A binder for this site on the DnaB-like helicase N-terminal domain protein of Orientia tsutsugamushi has to cover a mostly helical surface where aliphatic and aromatic side chains lie among amides and acids. It must bury the nonpolar groups without depriving the polar ones of partners. The binder here is a 125-residue nanobody (VHH). None of the designs has been made or assayed, and all structures and effects on binding are computed predictions.

Target sequence, possibly one domain of the protein: MEKDLAKIAPSNIQAEQMILGAILINNRTLYNINEFLLPEHFYEPLHGKIYKSINLIISKGISATVISLKNMLGNEPHLRK

Starting nanobody: QVQLVESGGGLVQAGGSLRLSCAASGRTLSNRFMGWFRQAPGKEREFVAAILWGIGLTYYADSVKGRFTISRDNAKNTVYLQMNSLKPEDTAVYYCAAGRISSLAILSPEGYDYWGQGTQVTVSS

Folding the sequences together gives this model.
């Protein structure tokens, strides 16, 4: 993972992580962006999958937290702890 | 279409402060991120700071963290860059830019589809 894409991607990947983090800290954040931001817009596919899972958790009336997200993604082999 | 007009540039002594403004006209910014980039002579345009308009989340280049603050005024459709503790190496033309949230290339010029004309900031030693 030491290609030119990896060098450019780490800064944008960090920006994506900050968006996901903001939503997990305050779930109301999602309502301000979900009309415009889709899972396929994420550069890192895992971030898109996490975003989709957050939307699903919230649509069920459950709080999206690190714990509830981990439980939903527990079958994913590349989920970070 | 979005038009961006920067103002507030000028000459300032090292250690001083300036506040740049970027007024956006035309459209609502709810689906946008707004950014500041700068370009010194002979160098490539570099990222300075950005804000996701809809949620207020901010991003900063490491070189300006703790010294610069980006903010927004929803009523005026205006983004600000407060620059404190200025250094001679901050001397550059500062550009305001807007990009669509769907691009998510917030830290890169490629993510921005509208650009202002630029405002000169000169920091003397």
């Amino acid at each position: 993972m030491e290609k030119d894409l990896a060098k450019i991607a780490p800064s944008n990947i960090q920006a994506e992580q900050m968006i996901l983090g903001a939503i997990l800290i305050n779930n109301r954040t999602l309502y301000n962006i979900n009309e415009f931001l889709l899972p396929e817009h994420f550069y890192e596919p895992l971030h898109g999958k996490i975003y989709k899972s957050i939307n699903l958790i919230i649509s069920k009336g459950i709080s999206a937290t690190v714990i509830s997200l981990k439980n939903m993604l527990g079958n994913e082999p590349h989920l970070r702890k | 279409q979005v038009q961006l007009v920067e103002s507030g540039g000028g000459l300032v002594q090292a250690g001083g402060s300036l506040r740049l403004s970027c007024a956006a006209s035309g459209r609502t910014l709810s689906n946008r991120f707004m950014g500041w980039f700068r370009q010194a002579p002979g160098k490539e345009r570099e990222f300075v700071a950005a804000i996701l308009w809809g949620i207020g989340l901010t991003y900063y280049a490491d070189s300006v963290k703790g010294r610069f603050t980006i903010s927004r005024d929803n009523a005026k459709n205006t983004v600000y860059l407060q620059m404190n503790s200025l250094k001679p190496e901050d001397t550059a033309v500062y550009y305001c830019a807007a990009g669509r949230i769907s691009s998510l290339a917030i830290l890169s010029p490629e993510g921005y589809d509208y650009w202002g004309q630029g405002t000169q900031v000169t920091v003397s030693s």

Numbering runs sequentially along each chain, not by an antibody scheme. In the starting model, CDR1 meets target F36, CDR2 spans target A15, M18, I19, T29 and N32, and CDR3 reaches target S11, A15, I33, F36, L37, H41 and F42. Each step makes substitutions in the best design so far, and they are carried forward only if they improve on it.

## Step 1: positions 54 and 55

Upon G54->F and I55->R, the complex is predicted to form far less readily. In the starting CDR2, the backbone of G54 hydrogen-bonds to target N32 and I55 rests against target T29. The variant cannot be placed reliably, so its contacts are unknown. Added bulk or the new charge may be responsible.

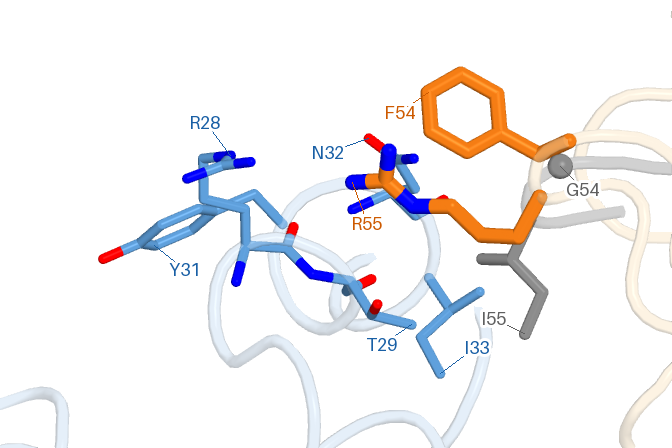
G54->F and I55->R laid onto the earlier pose near target T29, N32 and I33, with old side chains gray, new ones orange and target residues blue. Dashes in these pictures mark polar contacts in a single prediction; some don't hold up in repeat predictions, and the text doesn't count them.

## Step 2: position 107

For L107->R, the predicted binding outlook is strongly negative. L107 in CDR3 lies against target S11 and A15, whereas the arginine variant has no dependable pose. These small residues probably suit a nonpolar neighbor, and neither can balance a positive charge.

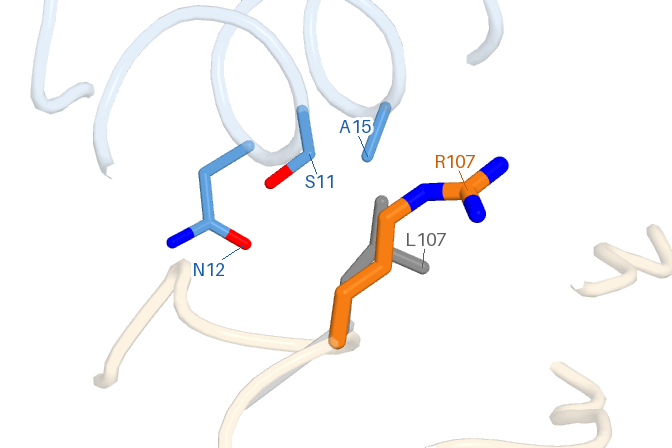
L107->R laid onto the earlier pose beside target S11, N12 and A15.

## Step 3: position 54

For binding to the target, G54->A is predicted to be inconsequential. The backbone hydrogen bond to target N32 gives way to packing against the same residue, apparently an even trade. The starting design remains the best so far.

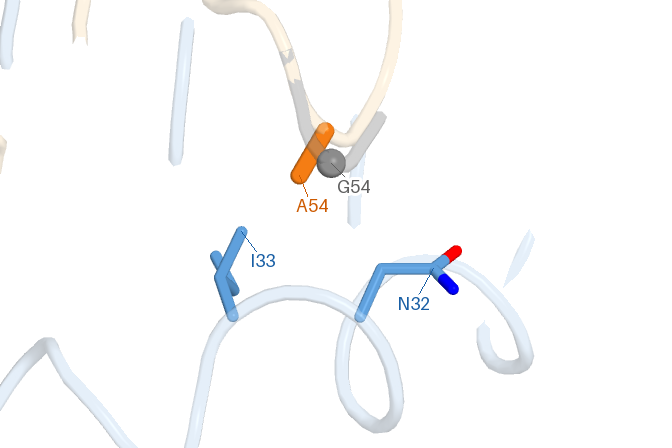
G54->A beside target N32 and I33.

## Step 4: positions 54 and 105

With G54->A and A105->K together, the modelled complex forms more readily, and both are kept. A54 again leans on target N32. Since it made no difference alone, the gain presumably comes from the CDR3 lysine or from the combination. The contacts do not explain it, as K105 only grazes target N12, just as alanine did.

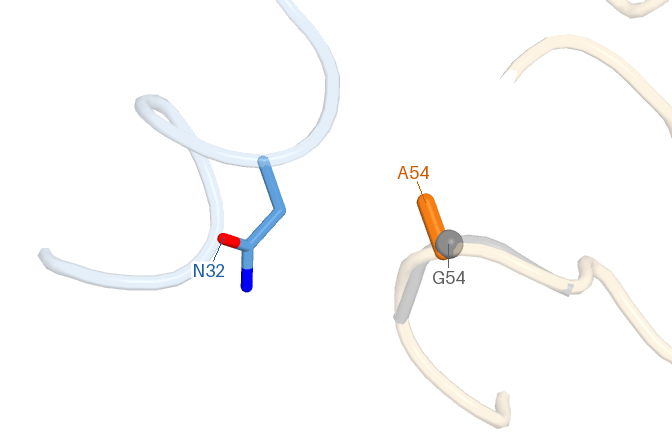
G54->A beside target N32.

## Step 5: positions 55 and 104

The outlook for I55->L with L104->F is a large predicted loss of binding. I55 contacts target T29, and L104 in CDR3 sits among target E16, L37, H41 and F42. The variant finds no reliable placement. Both substitutions preserve nonpolar character, which points to shape as the problem, at one position or both.

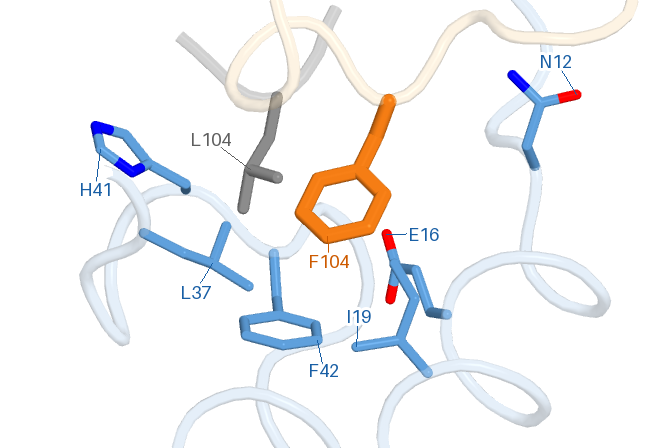
L104->F among target E16, I19, L37, H41 and F42.

## Step 6: position 57

L57->Y is predicted to harm binding. L57 in CDR2 covers target M18 and I19, and with tyrosine the pose becomes uncertain. A rigid ring with a polar tip may fit this aliphatic patch less well than leucine does.

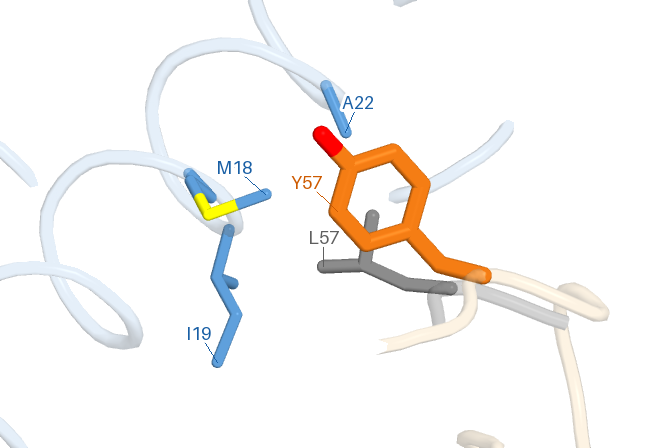
L57->Y near target M18, I19 and A22.

## Step 7: positions 58 and 104

After T58->S and L104->V, the complex is expected to form much less readily, and no trustworthy pose emerges. T58 in CDR2 only skims target M18, whereas L104 is surrounded by target E16, L37, H41 and F42. The likelier cause is that valine is too short to fill leucine's place, although the two changes are not separated.

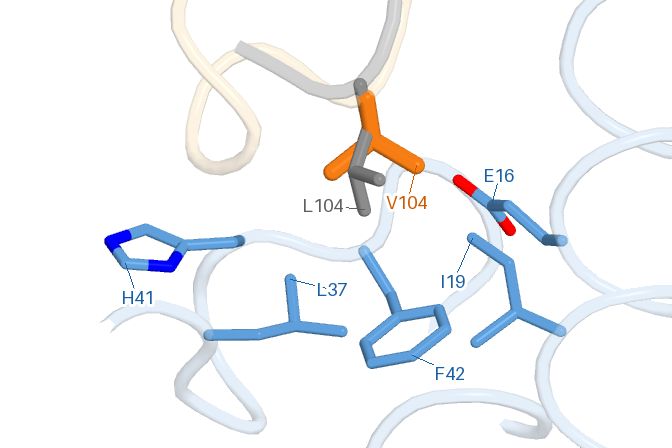
L104->V among target E16, I19, L37, H41 and F42.

## Step 8: positions 30 and 31

For S30->D with N31->P, the predicted outlook is negative. In CDR1, S30 brushes target F36 and N31 lies against it, but neither replacement holds a steady contact. The interface shifts: binder R32 takes up target F36, binder I101 moves from target I33 to H41, binder S102 loses that histidine, and binder L104 gains target I19. Proline may distort the loop, and aspartate may be repelled by target E35.

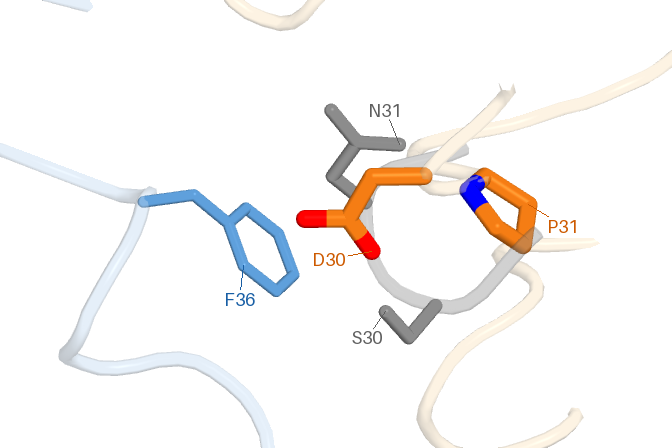
S30->D and N31->P near target F36.

## Step 9: positions 30 and 54

S30->W combined with A54->Q is detrimental to predicted binding. W30 makes fuller contact with target F36 than serine did, and Q54 still meets target N32, so the contacts do not account for the decline. Position 54 may prefer a small residue, consistent with the tolerance of alanine and the loss in step 1, but tryptophan could also be the cause.

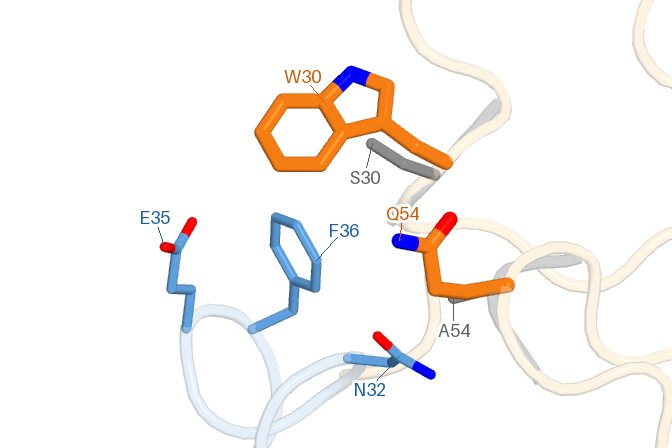
S30->W and A54->Q near target N32, E35 and F36.

## Step 10: position 31

Upon N31->I, the complex is predicted to form far less readily. N31 lies against target F36, while the isoleucine variant cannot be positioned with confidence. A nonpolar residue might seem a good partner for that ring, but asparagine may support a loop shape that neither isoleucine nor proline maintains.

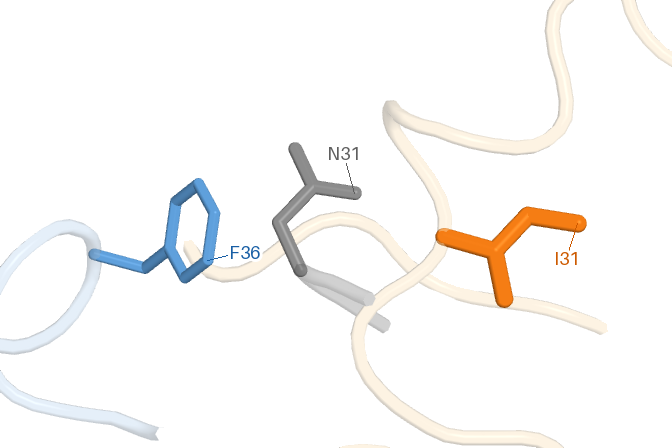
N31->I laid onto the earlier pose beside target F36.

## Step 11: positions 55 and 104

For I55->V with L104->F, the computed binding outlook is strongly negative. No dependable pose remains to compare with I55 on target T29 and L104 among target E16, L37, H41 and F42. Phenylalanine is shared with step 5 and may crowd this site, but position 55 changes in both steps, so the ring is never judged alone.

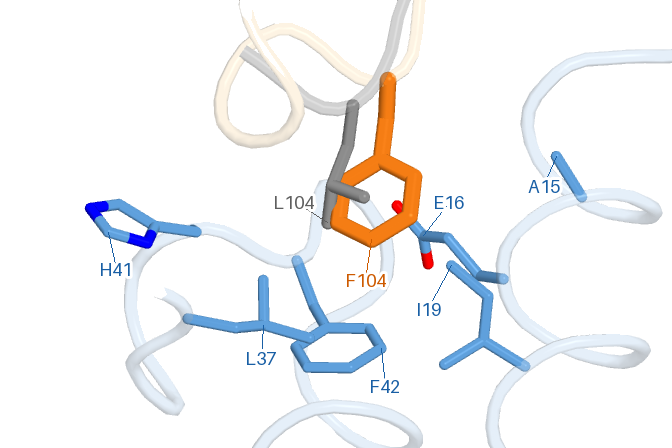
L104->F among target E16, I19, L37, H41 and F42.

## Step 12: positions 30 and 101

S30->R together with I101->L is predicted to benefit binding, and both are carried forward. Where serine scarcely reached target F36, R30 lies along it and forms a salt bridge with target E35. In CDR3, L101 keeps isoleucine's contact with target I33 but exchanges target F36 for L37. Charge pairing would fit the poorer results with aspartate and tryptophan at position 30, though the gain may equally come from L101.

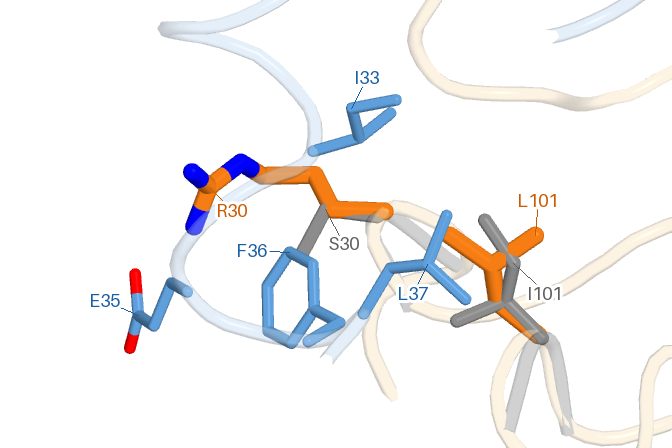
S30->R and I101->L beside target I33, E35, F36 and L37.

## Step 13: positions 57 and 102

With L57->K and S102->T, the modelled complex forms much less readily and its pose is unreliable. In the best design so far, L57 covers target M18, I19 and A22, and S102 in CDR3 touches target H41. Burying a lysine on that nonpolar patch is probably costly, although threonine's part is unresolved.

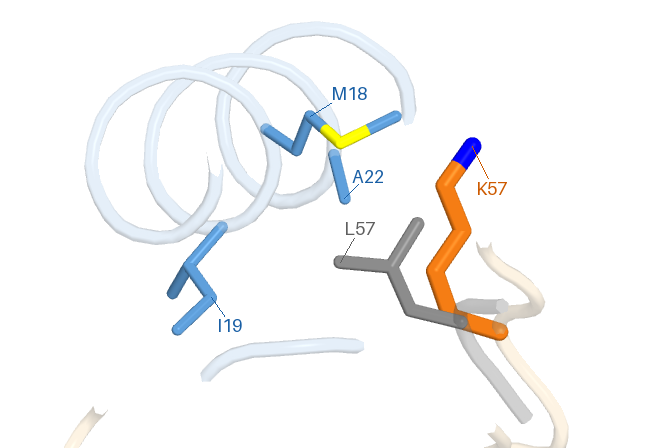
L57->K near target M18, I19 and A22.

## Step 14: position 102

For S102->A, the predicted binding outlook is neutral, and serine stays. Alanine rests against target H41 as serine does, which suggests that the hydroxyl contributes little.

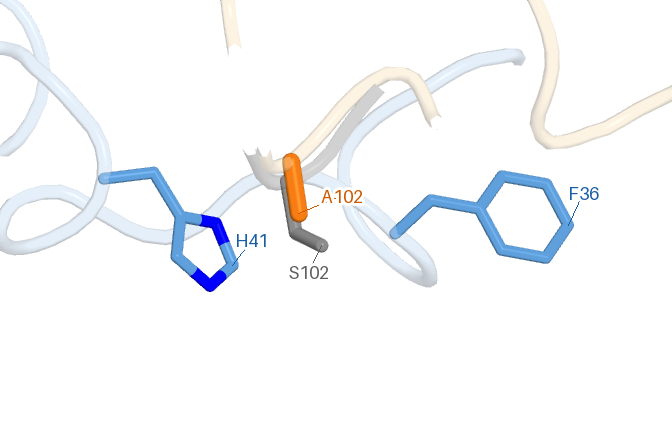
S102->A near target F36 and H41.

## Step 15: position 52

For binding to the target, L52->I is predicted to be beneficial, and the variant becomes the best design so far. Both residues contact target I19, so no new partner explains the gain. Branching nearer the backbone may improve the fit or steady CDR2.

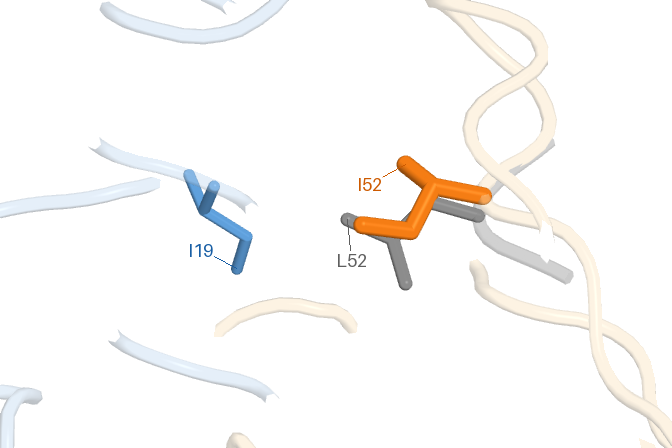
L52->I beside target I19.

## Step 16: positions 105 and 108

Upon K105->D and S108->V, the complex is expected to form far less readily. D105 gains a hydrogen bond to target N12, which lysine only grazed. However, V108 loses serine's hydrogen bond to N12 and makes no lasting target contact, and binder L107 comes away from target A15. The new bond evidently does not compensate for these losses, for reversing the charge at 105, or for both.

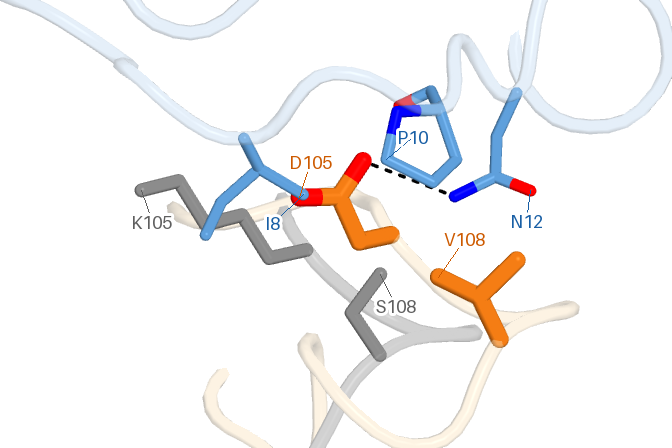
K105->D and S108->V near target I8, P10 and N12.

## Step 17: position 102

The predicted outlook for S102->Y is neutral, and the substitution is not kept. Tyrosine contacts target H41, as serine and alanine do. This tolerance of size suggests open space around position 102 and makes lysine the likelier cause of the loss in step 13.

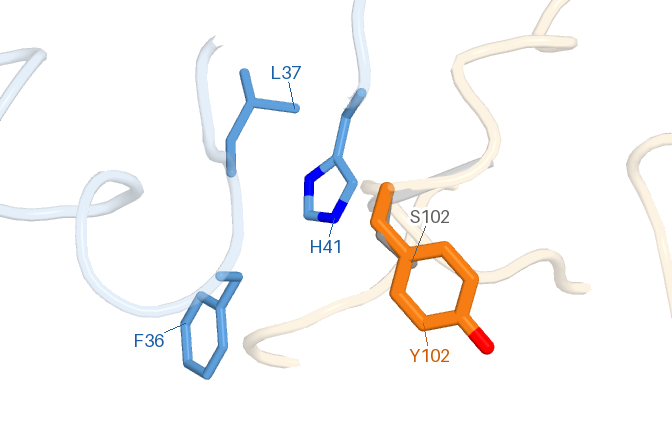
S102->Y near target F36, L37 and H41.

## The resulting design

The best design overall is that of step 15, carrying S30->R, L52->I, G54->A, I101->L and A105->K. It is predicted to bind far better than the start, with moderate confidence in the modelled interface.

Final nanobody: QVQLVESGGGLVQAGGSLRLSCAASGRTLRNRFMGWFRQAPGKEREFVAAIIWAIGLTYYADSVKGRFTISRDNAKNTVYLQMNSLKPEDTAVYYCAAGRLSSLKILSPEGYDYWGQGTQVTVSS

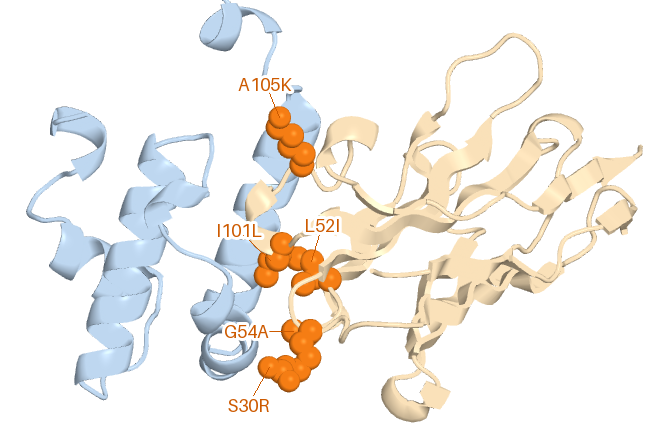
The whole final complex, with the target pale blue, the binder pale orange and side chains that differ from the start as orange spheres.

## What this target asks of a binder

The predictions favor a core of closely fitted aliphatic side chains. In CDR2, I52 meets target I19, I55 meets target T29, and L57 covers target M18, I19 and A22. In CDR3, L101 meets target I33 and L37, L104 sits among target E16, L37, H41 and F42, and L107 covers target S11, N12 and A15. Binder Y59, never varied, adds packing on target A15 and M18 and a hydrogen bond to the A15 backbone.

Around this core, the models favor asparagine at binder position 31 against target F36, a small residue at 54, and hydrogen bonds to target N12 from S108 and the backbone of L107. Positive side chains at 30 and 105 accompany predicted gains, but the reasons are uncertain: R30 retains target F36 without the E35 salt bridge in the final model, and K105 makes no firm contact. Position 102 accepts serine, alanine or tyrosine.

The clearest substitutions to avoid, each predicted to weaken binding on its own, are arginine at 107, tyrosine at 57 and isoleucine at 31. Lysine at 57, replacements of I55 or L104, and acidic residues at 30 or 105 are also disfavored, though only on the evidence of paired substitutions.